# Shaping a Minibinder for ComGF

The target is competence protein ComGF from Enterococcaceae, or possibly one domain of it.

Target sequence: MALSLTMGLLLFVTPFIKQVNGIWQVQKDASYLEIQIGKQQLEYEIKELTLVEVQPSQLIYKKIGADKEDKIIFDLYKDTLRKQPGFHPIIVGLKTANFIEHDRMIEMNLETEKGERYVYFLQK

Starting binder: MSSSSSSAASEAARRRAQIALFEKFLDLEEEAAASGDERLARALYKLQSVLSDQREFDRLLDEILSQ

In silico complex, binder last:
């Protein structure tokens, strides 16, 4: 009788620990959600733009048909990946932001001030 | 670090596969949108978001390989 109850309780511990670990992972990955939202916002911003150049520290775009002098630039300023001209924050809390151009996409490498690393691929 | 580590070679292969799949899904999403199949385009967009994120792609692969 006592052994069966003990076995029953142990069977609940494993699912409960997994459930608690899932909650802990969500809290530990709080930056992930903000980074993902920022990545989606960046994708939305570039959707109607034409890529001019990918530099290691900057993405340079223009509106379709615009003069090359009317550039739209995404780069890291202090801790913020921002759109310029002006100051339109996209992702905050970054230590580094690095871009690598591929054939049909851009690789975006991010490191947060907490040392978390993210790699995303963007359409050109 | 071991230069002969299969982990490093596997990482590079995973990124190449991820890039190739992402490019293919871009084509499929464009085709679905052009055909007016909004449900398919939405589904392909969701799959593309996984392919565009290294952590999500690796998590998906690990889940598949754990079968």
């Amino acid at each position: 009788m006592a052994l069966s109850l003990t076995m029953g309780l142990l069977l609940f511990v494993t699912p409960f620990i997994k459930q608690v670990n899932g909650i802990w992972q969500v809290q530990k990955d709080a930056s992930y959600l903000e980074i993902q939202i920022g990545k989606q916002q960046l994708e939305y911003e570039i959707k109607e733009l034409t890529l001019v150049e990918v530099q290691p520290s900057q993405l340079i775009y223009k509106k379709i048909g615009a003069d090359k002098e009317d550039k739209i630039i995404f780069d890291l300023y202090k801790d913020t990946l921002r759109k310029q001209p002006g100051f339109h924050p996209i992702i905050v809390g970054l230590k580094t932001a690095n871009f690598i151009e591929h054939d049909r996409m851009i690789e975006m490498n991010l490191e947060t001030e907490k040392g978390e690393r993210y790699v995303y691929f963007l359409q050109k | 670090m071991s230069s002969s580590s299969s982990s490093a070679a596997s990482e590079a292969a995973r990124r190449r596969a991820q890039i190739a799949l992402f490019e293919k899904f871009l084509d499929l999403e464009e085709e679905a949108a052009a055909s007016g199949d909004e449900r398919l385009a939405r589904a392909l967009y969701k799959l593309q978001s996984v392919l565009s994120d290294q952590r999500e792609f690796d998590r998906l692969l690990d889940e598949i390989l754990s079968q």

Nothing here is measured in a lab: structures and outcomes alike are computer predictions.

## The binder's first and third helices

The first variant, F22I, swaps an aromatic ring in helix 1 for a smaller, branched side chain. The starting binder has no reliable placement on the target, so Phe22 has no assignable contacts. The variant ranks about the same and is not kept. Its placement is also uncertain, leaving no contacts to interpret.

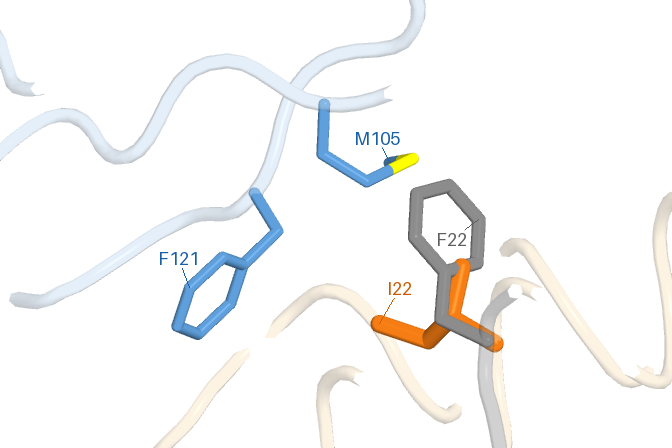
F22I near target Met105 and Phe121, with the old binder overlaid on the new pose, the old side chain gray, the new one orange and target residues blue. Dashes in these pictures mark polar contacts in a single prediction; only those that persist from model to model count as bonds in the text.

L26Q/R55W makes a helix 1 position polar and a helix 3 position aromatic, again with no known partners for the old residues. The calculation disfavors the pair. The binder still lacks a settled position, so the structure offers no explanation.

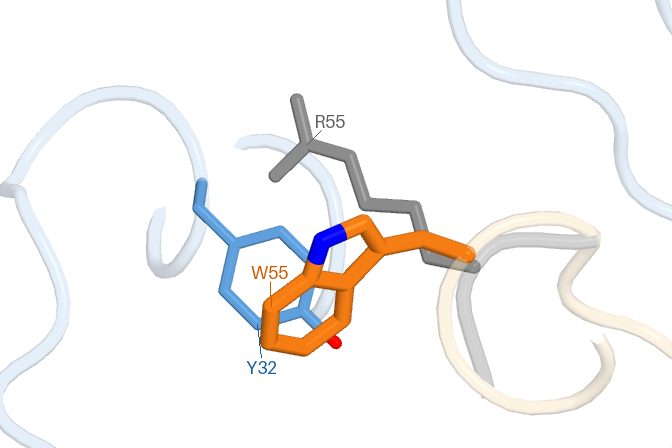
R55W beside target Tyr32, with the old binder overlaid on the new pose.

E11A/E56R replaces two glutamates, in helices 1 and 3, neither with defined contacts. This variant ranks far better and becomes the parent sequence. The binder now has a defined pose, in which Ala11 makes no consistent contact and Arg56 only grazes target Asn21, Tyr32 and Gln36. Such light contact hardly explains the gain. Making an acidic binder less negative may help, but neither substitution can be credited alone.

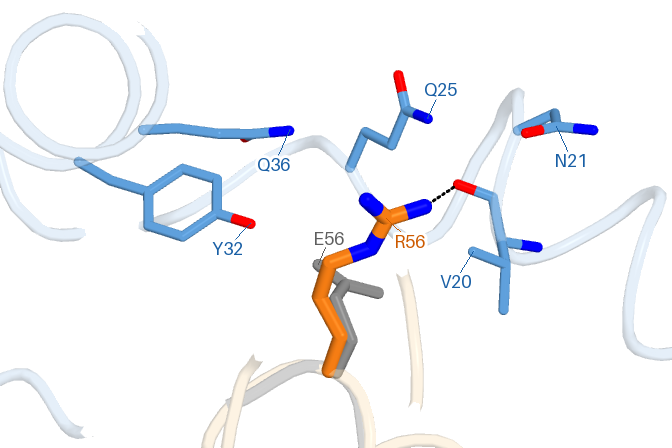
E56R among target Asn21, Tyr32 and Gln36, with the old binder overlaid on the new pose.

## Around target Met105 and Ile17

E23W alters helix 1, where Glu23 rests against target Met105 and near the similarly negative Asp103. The result is a far poorer predicted binder, with no dependable pose. Removing a repulsion sounds useful, but tryptophan may be too bulky for this spot.

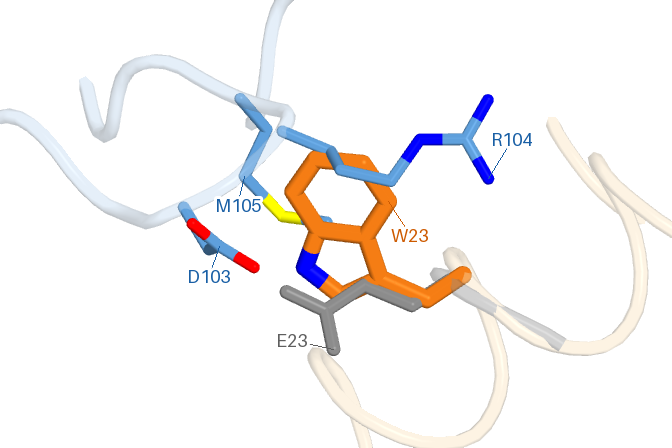
E23W overlaid on the earlier design's pose, beside target Asp103, Arg104 and Met105.

In helix 2, V50Y enlarges a valine that has no stable target partner. The variant ranks worse. Tyr50 does reach target Ile17, and other contacts appear, including a hydrogen bond from binder Glu23 to the backbone of target Arg104. These gains do not explain the decline, a reminder that added contact need not improve a design.

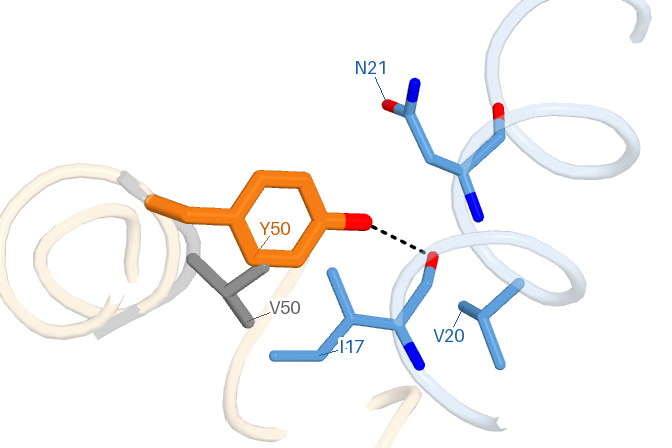
V50Y with target Ile17, Val20 and Asn21.

E23K/L26F reverses the binder's charge beside target Asp103 and Met105, and enlarges Leu26, which lies against target Arg104 and Gln123. Together, these helix 1 substitutions are predicted to diminish binding sharply. The pose becomes uncertain, so no salt bridge to Asp103 can be established. As with tryptophan, lysine may fit position 23 poorly, though Phe26 could equally be responsible.

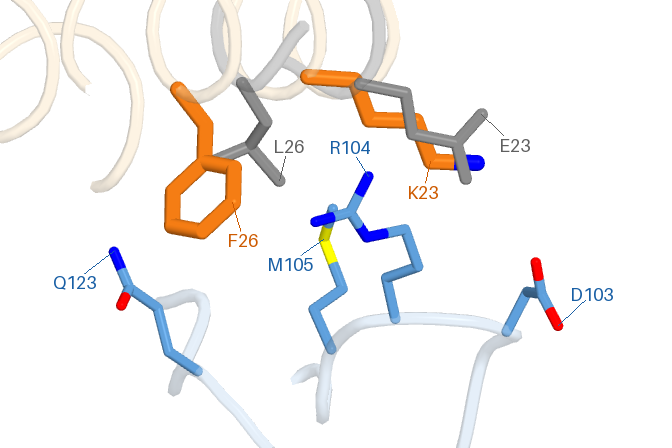
E23K/L26F with target Asp103, Arg104, Met105 and Gln123.

## Around target Tyr32 and Phe16

D53I changes the loop between binder helices 2 and 3, where Asp53 hydrogen-bonds to target Tyr32 and leans on Tyr120. The calculation strongly disfavors it, and the binder can no longer be placed reliably. Isoleucine's side chain cannot form that hydrogen bond, and its branched shape may also suit the turn poorly.

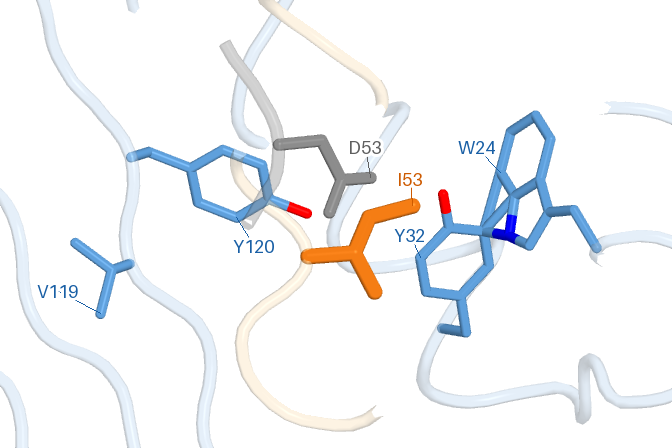
D53I near target Tyr32, Val119 and Tyr120.

R56V/E63L makes two helix 3 positions hydrophobic. In the parent sequence, Arg56 brushes target Asn21, Tyr32 and Gln36, while Glu63 sits against target Phe16 and Trp24. This variant is predicted to bind far worse. The binder shifts: Val56 meets target Trp24, Leu63 meets target Gln19, and binder Arg59 loses its contact with Trp24. The nonpolar side chains may draw the helix into a less favorable position.

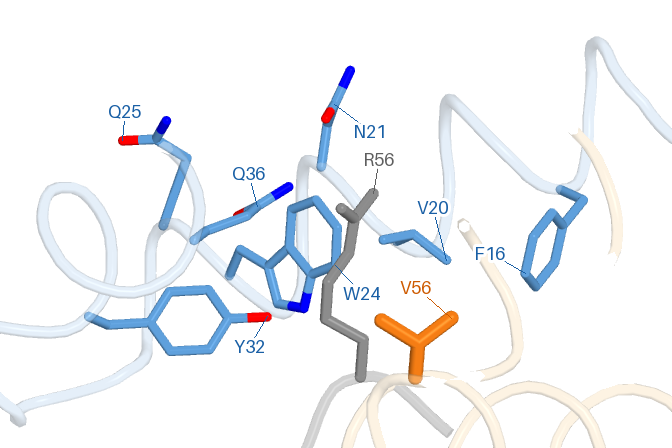
R56V with nearby target residues, including Asn21, Trp24, Tyr32 and Gln36.

L60A trims a helix 3 leucine that has no lasting contact with the target. It is predicted to boost binding and joins the parent sequence. The pose adjusts so that Ala60 nestles against target Phe16 and Val20, while binder Leu28 reaches target Leu9 and binder Glu31 hydrogen-bonds to target Thr6. The smaller side chain probably lets the binder settle closer to this hydrophobic stretch.

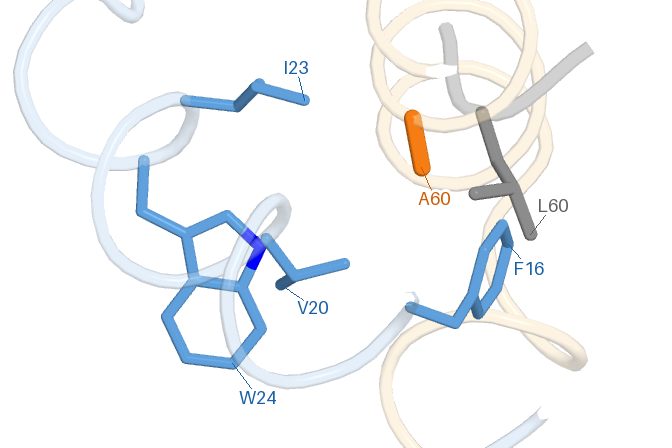
L60A facing target Phe16, Val20, Ile23 and Trp24.

A43F/R56E enlarges Ala43 in helix 2, which just skims target Ile17, and reverses the charge of Arg56, which now contacts target Trp24 and hydrogen-bonds to Tyr32. The pair ranks far worse. Phe43 lies against target Leu9 and Phe16, and Glu56 keeps a bond to Tyr32, but the binder moves, losing hydrogen bonds from its Glu29 and Glu31 to target Gln123 and Thr6. The added bulk, the restored negative charge or both could be the cause.

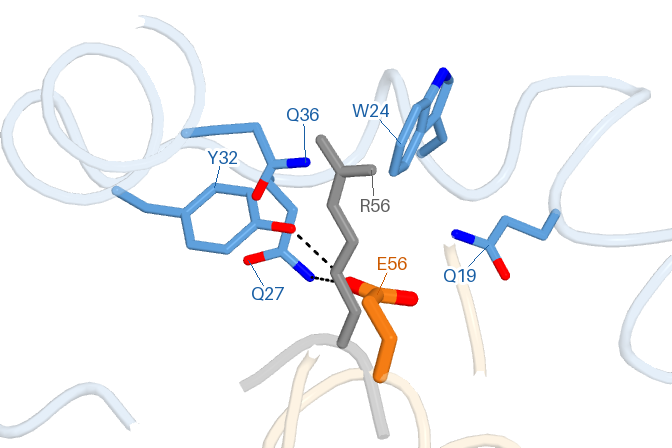
R56E near target Trp24, Tyr32 and Gln36.

## The binder's second helix

L40P/L47S replaces two helix 2 leucines: Leu40 touches target Leu10, and Leu47 touches target Val13 and Phe16. Predicted binding is essentially unchanged, and the parent sequence stays. In a shifted pose, Pro40 has no steady partner and Ser47 sits against target Ile17 and Val20. A new salt bridge between binder Arg15 and target Glu107 may help offset the lost hydrophobic packing.

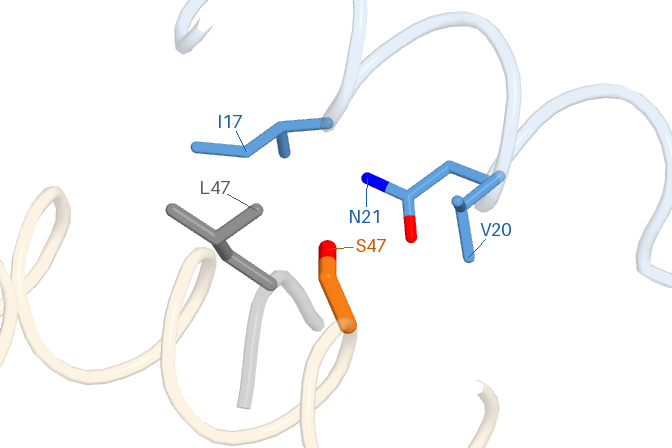
L47S by target Ile17, Val20 and Asn21, with the old binder overlaid on the new pose.

Q48R puts a positive charge where binder Gln48 hydrogen-bonds to target Glu43. The calculation has no clear preference, so the substitution is not carried forward. Although a salt bridge with Glu43 looks plausible, the pose moves and Arg48 hydrogen-bonds to target Gln123, perhaps trading one polar contact for another of similar value.

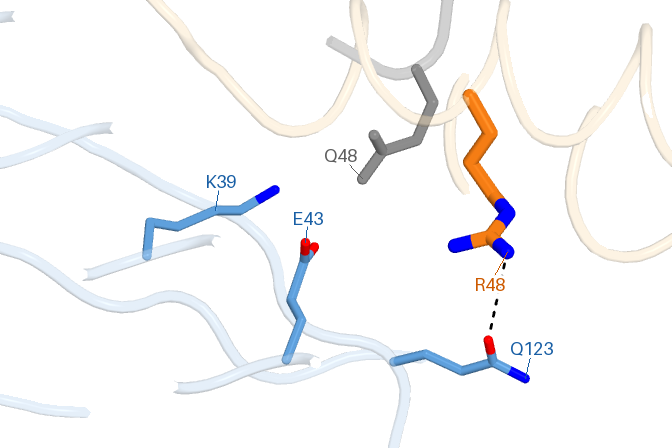
Q48R with target Lys39, Glu43 and Gln123.

## Around target Ile23 and the target's strands

R59M removes a charge from helix 3, where Arg59 lies against target Ile23 and Gln27. The variant is a better predicted binder and becomes the parent sequence. With the binder repositioned, Met59 contacts target Val20 and Gly22, although binder Glu31 and Leu40 let go of target Thr6 and Leu10. A flexible, nonpolar side chain plausibly suits this largely hydrophobic patch better than arginine does.

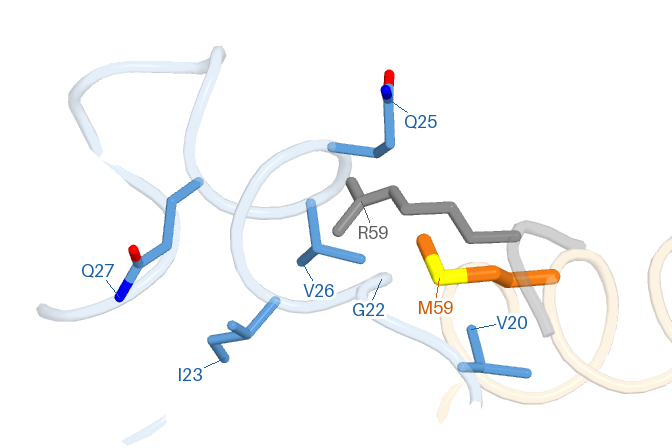
R59M alongside target Val20, Gly22, Ile23 and Gln27.

I19R adds a charge to helix 1, where Ile19 fits against target Met105 and Phe121. It ranks far worse. Arg19 retains both neighbors and also reaches target His102, but binder Glu29 and Gln48 lose their hydrogen bonds to target Gln123 and Glu43. Pressing a charged group against nonpolar residues probably costs it favorable interactions with water.

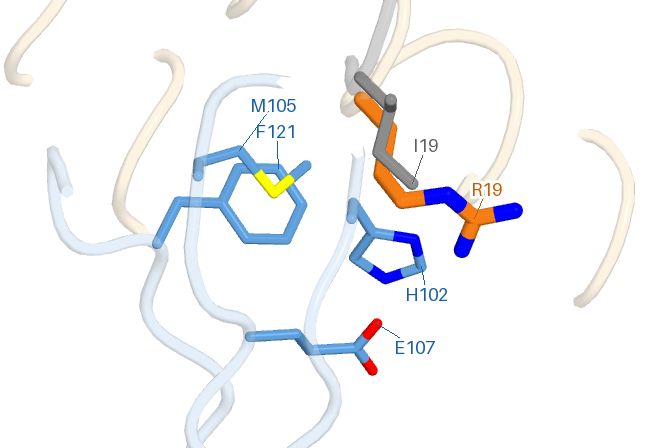
I19R among target His102, Met105, Glu107 and Phe121.

R55F replaces a helix 3 arginine that forms a salt bridge with target Asp29, hydrogen-bonds to the backbone of target Arg117 and rests on Tyr118. The substitution is heavily disfavored by the calculation, and no trustworthy pose remains. Phenylalanine could offer packing but neither polar interaction, which likely accounts for the loss. The earlier tryptophan here also ranks worse, though it comes paired with L26Q.

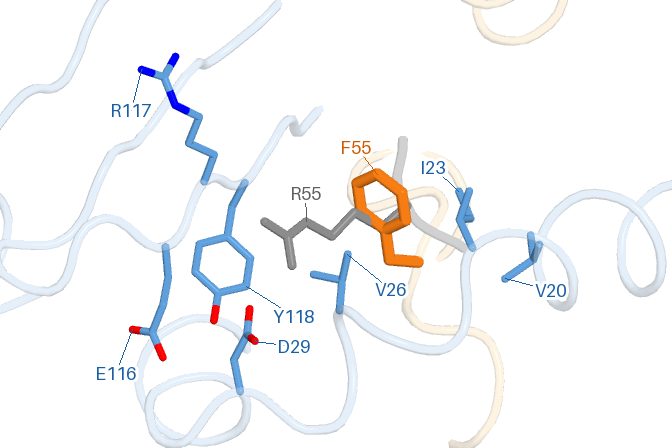
R55F with surrounding target residues, including Asp29, Arg117 and Tyr118.

I19K substitutes lysine for the helix 1 isoleucine that touches target Met105 and Phe121. This variant is predicted to bind far worse. Lys19 contacts the same residues as Arg19, and the same hydrogen bonds from binder Glu29 and Gln48 disappear, even as binder Ser52 and Phe57 gain packing. Both results suggest that this position prefers a compact hydrophobic side chain to a long, positive one.

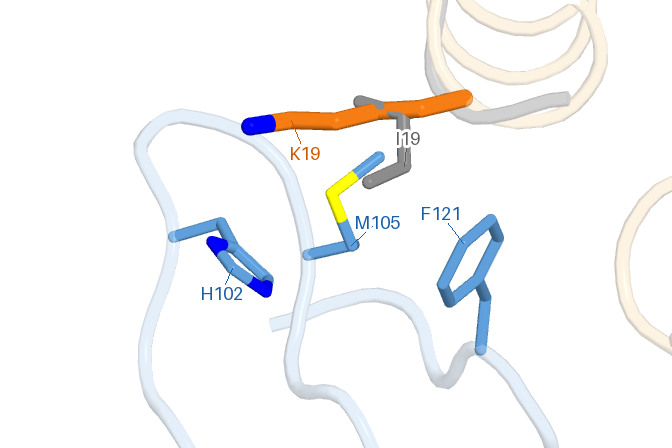
I19K next to target His102, Met105 and Phe121.

## The whole interface

The best design carries E11A/E56R/R59M/L60A. It ranks far better than the start and has a confidently predicted interface.

Final binder: MSSSSSSAASAAARRRAQIALFEKFLDLEEEAAASGDERLARALYKLQSVLSDQRRFDMALDEILSQ

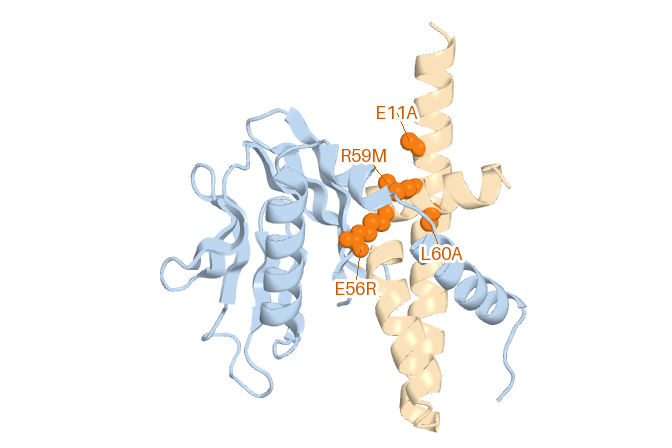
The final complex, with the target pale blue, the binder pale orange and side chains that differ from the start as orange spheres.

The predictions favor a polar anchor where binder helices 2 and 3 meet. Ser52 and Gln54 form backbone hydrogen bonds with target Phe121 and Val119, Asp53 bonds to target Tyr32, and Arg55 pairs with target Asp29. Hydrophobic replacements at 53 and 55 are best avoided. Arg56, also bonded to Tyr32, seems worth keeping, though it is never tested alone.

Along helix 1, they favor hydrophobic Ile19 against target Met105 and Phe121, and disfavor a positive charge there. Glu23 is preferred to the variants tried despite its acidic neighbor. Binder Asp27 and Glu30 form modelled salt bridges with target Arg104, but their contribution is untested.

Facing target Val20, the predictions favor nonpolar side chains on helix 3: flexible methionine at 59 and small alanine at 60. Helix 2 tolerates the changes tried at 40, 47 and 48. Every variant that introduces an aromatic ring ranks worse, alone or with a second substitution, so the predictions favor preserving the polar anchor and fitting the hydrophobic patches without extra bulk.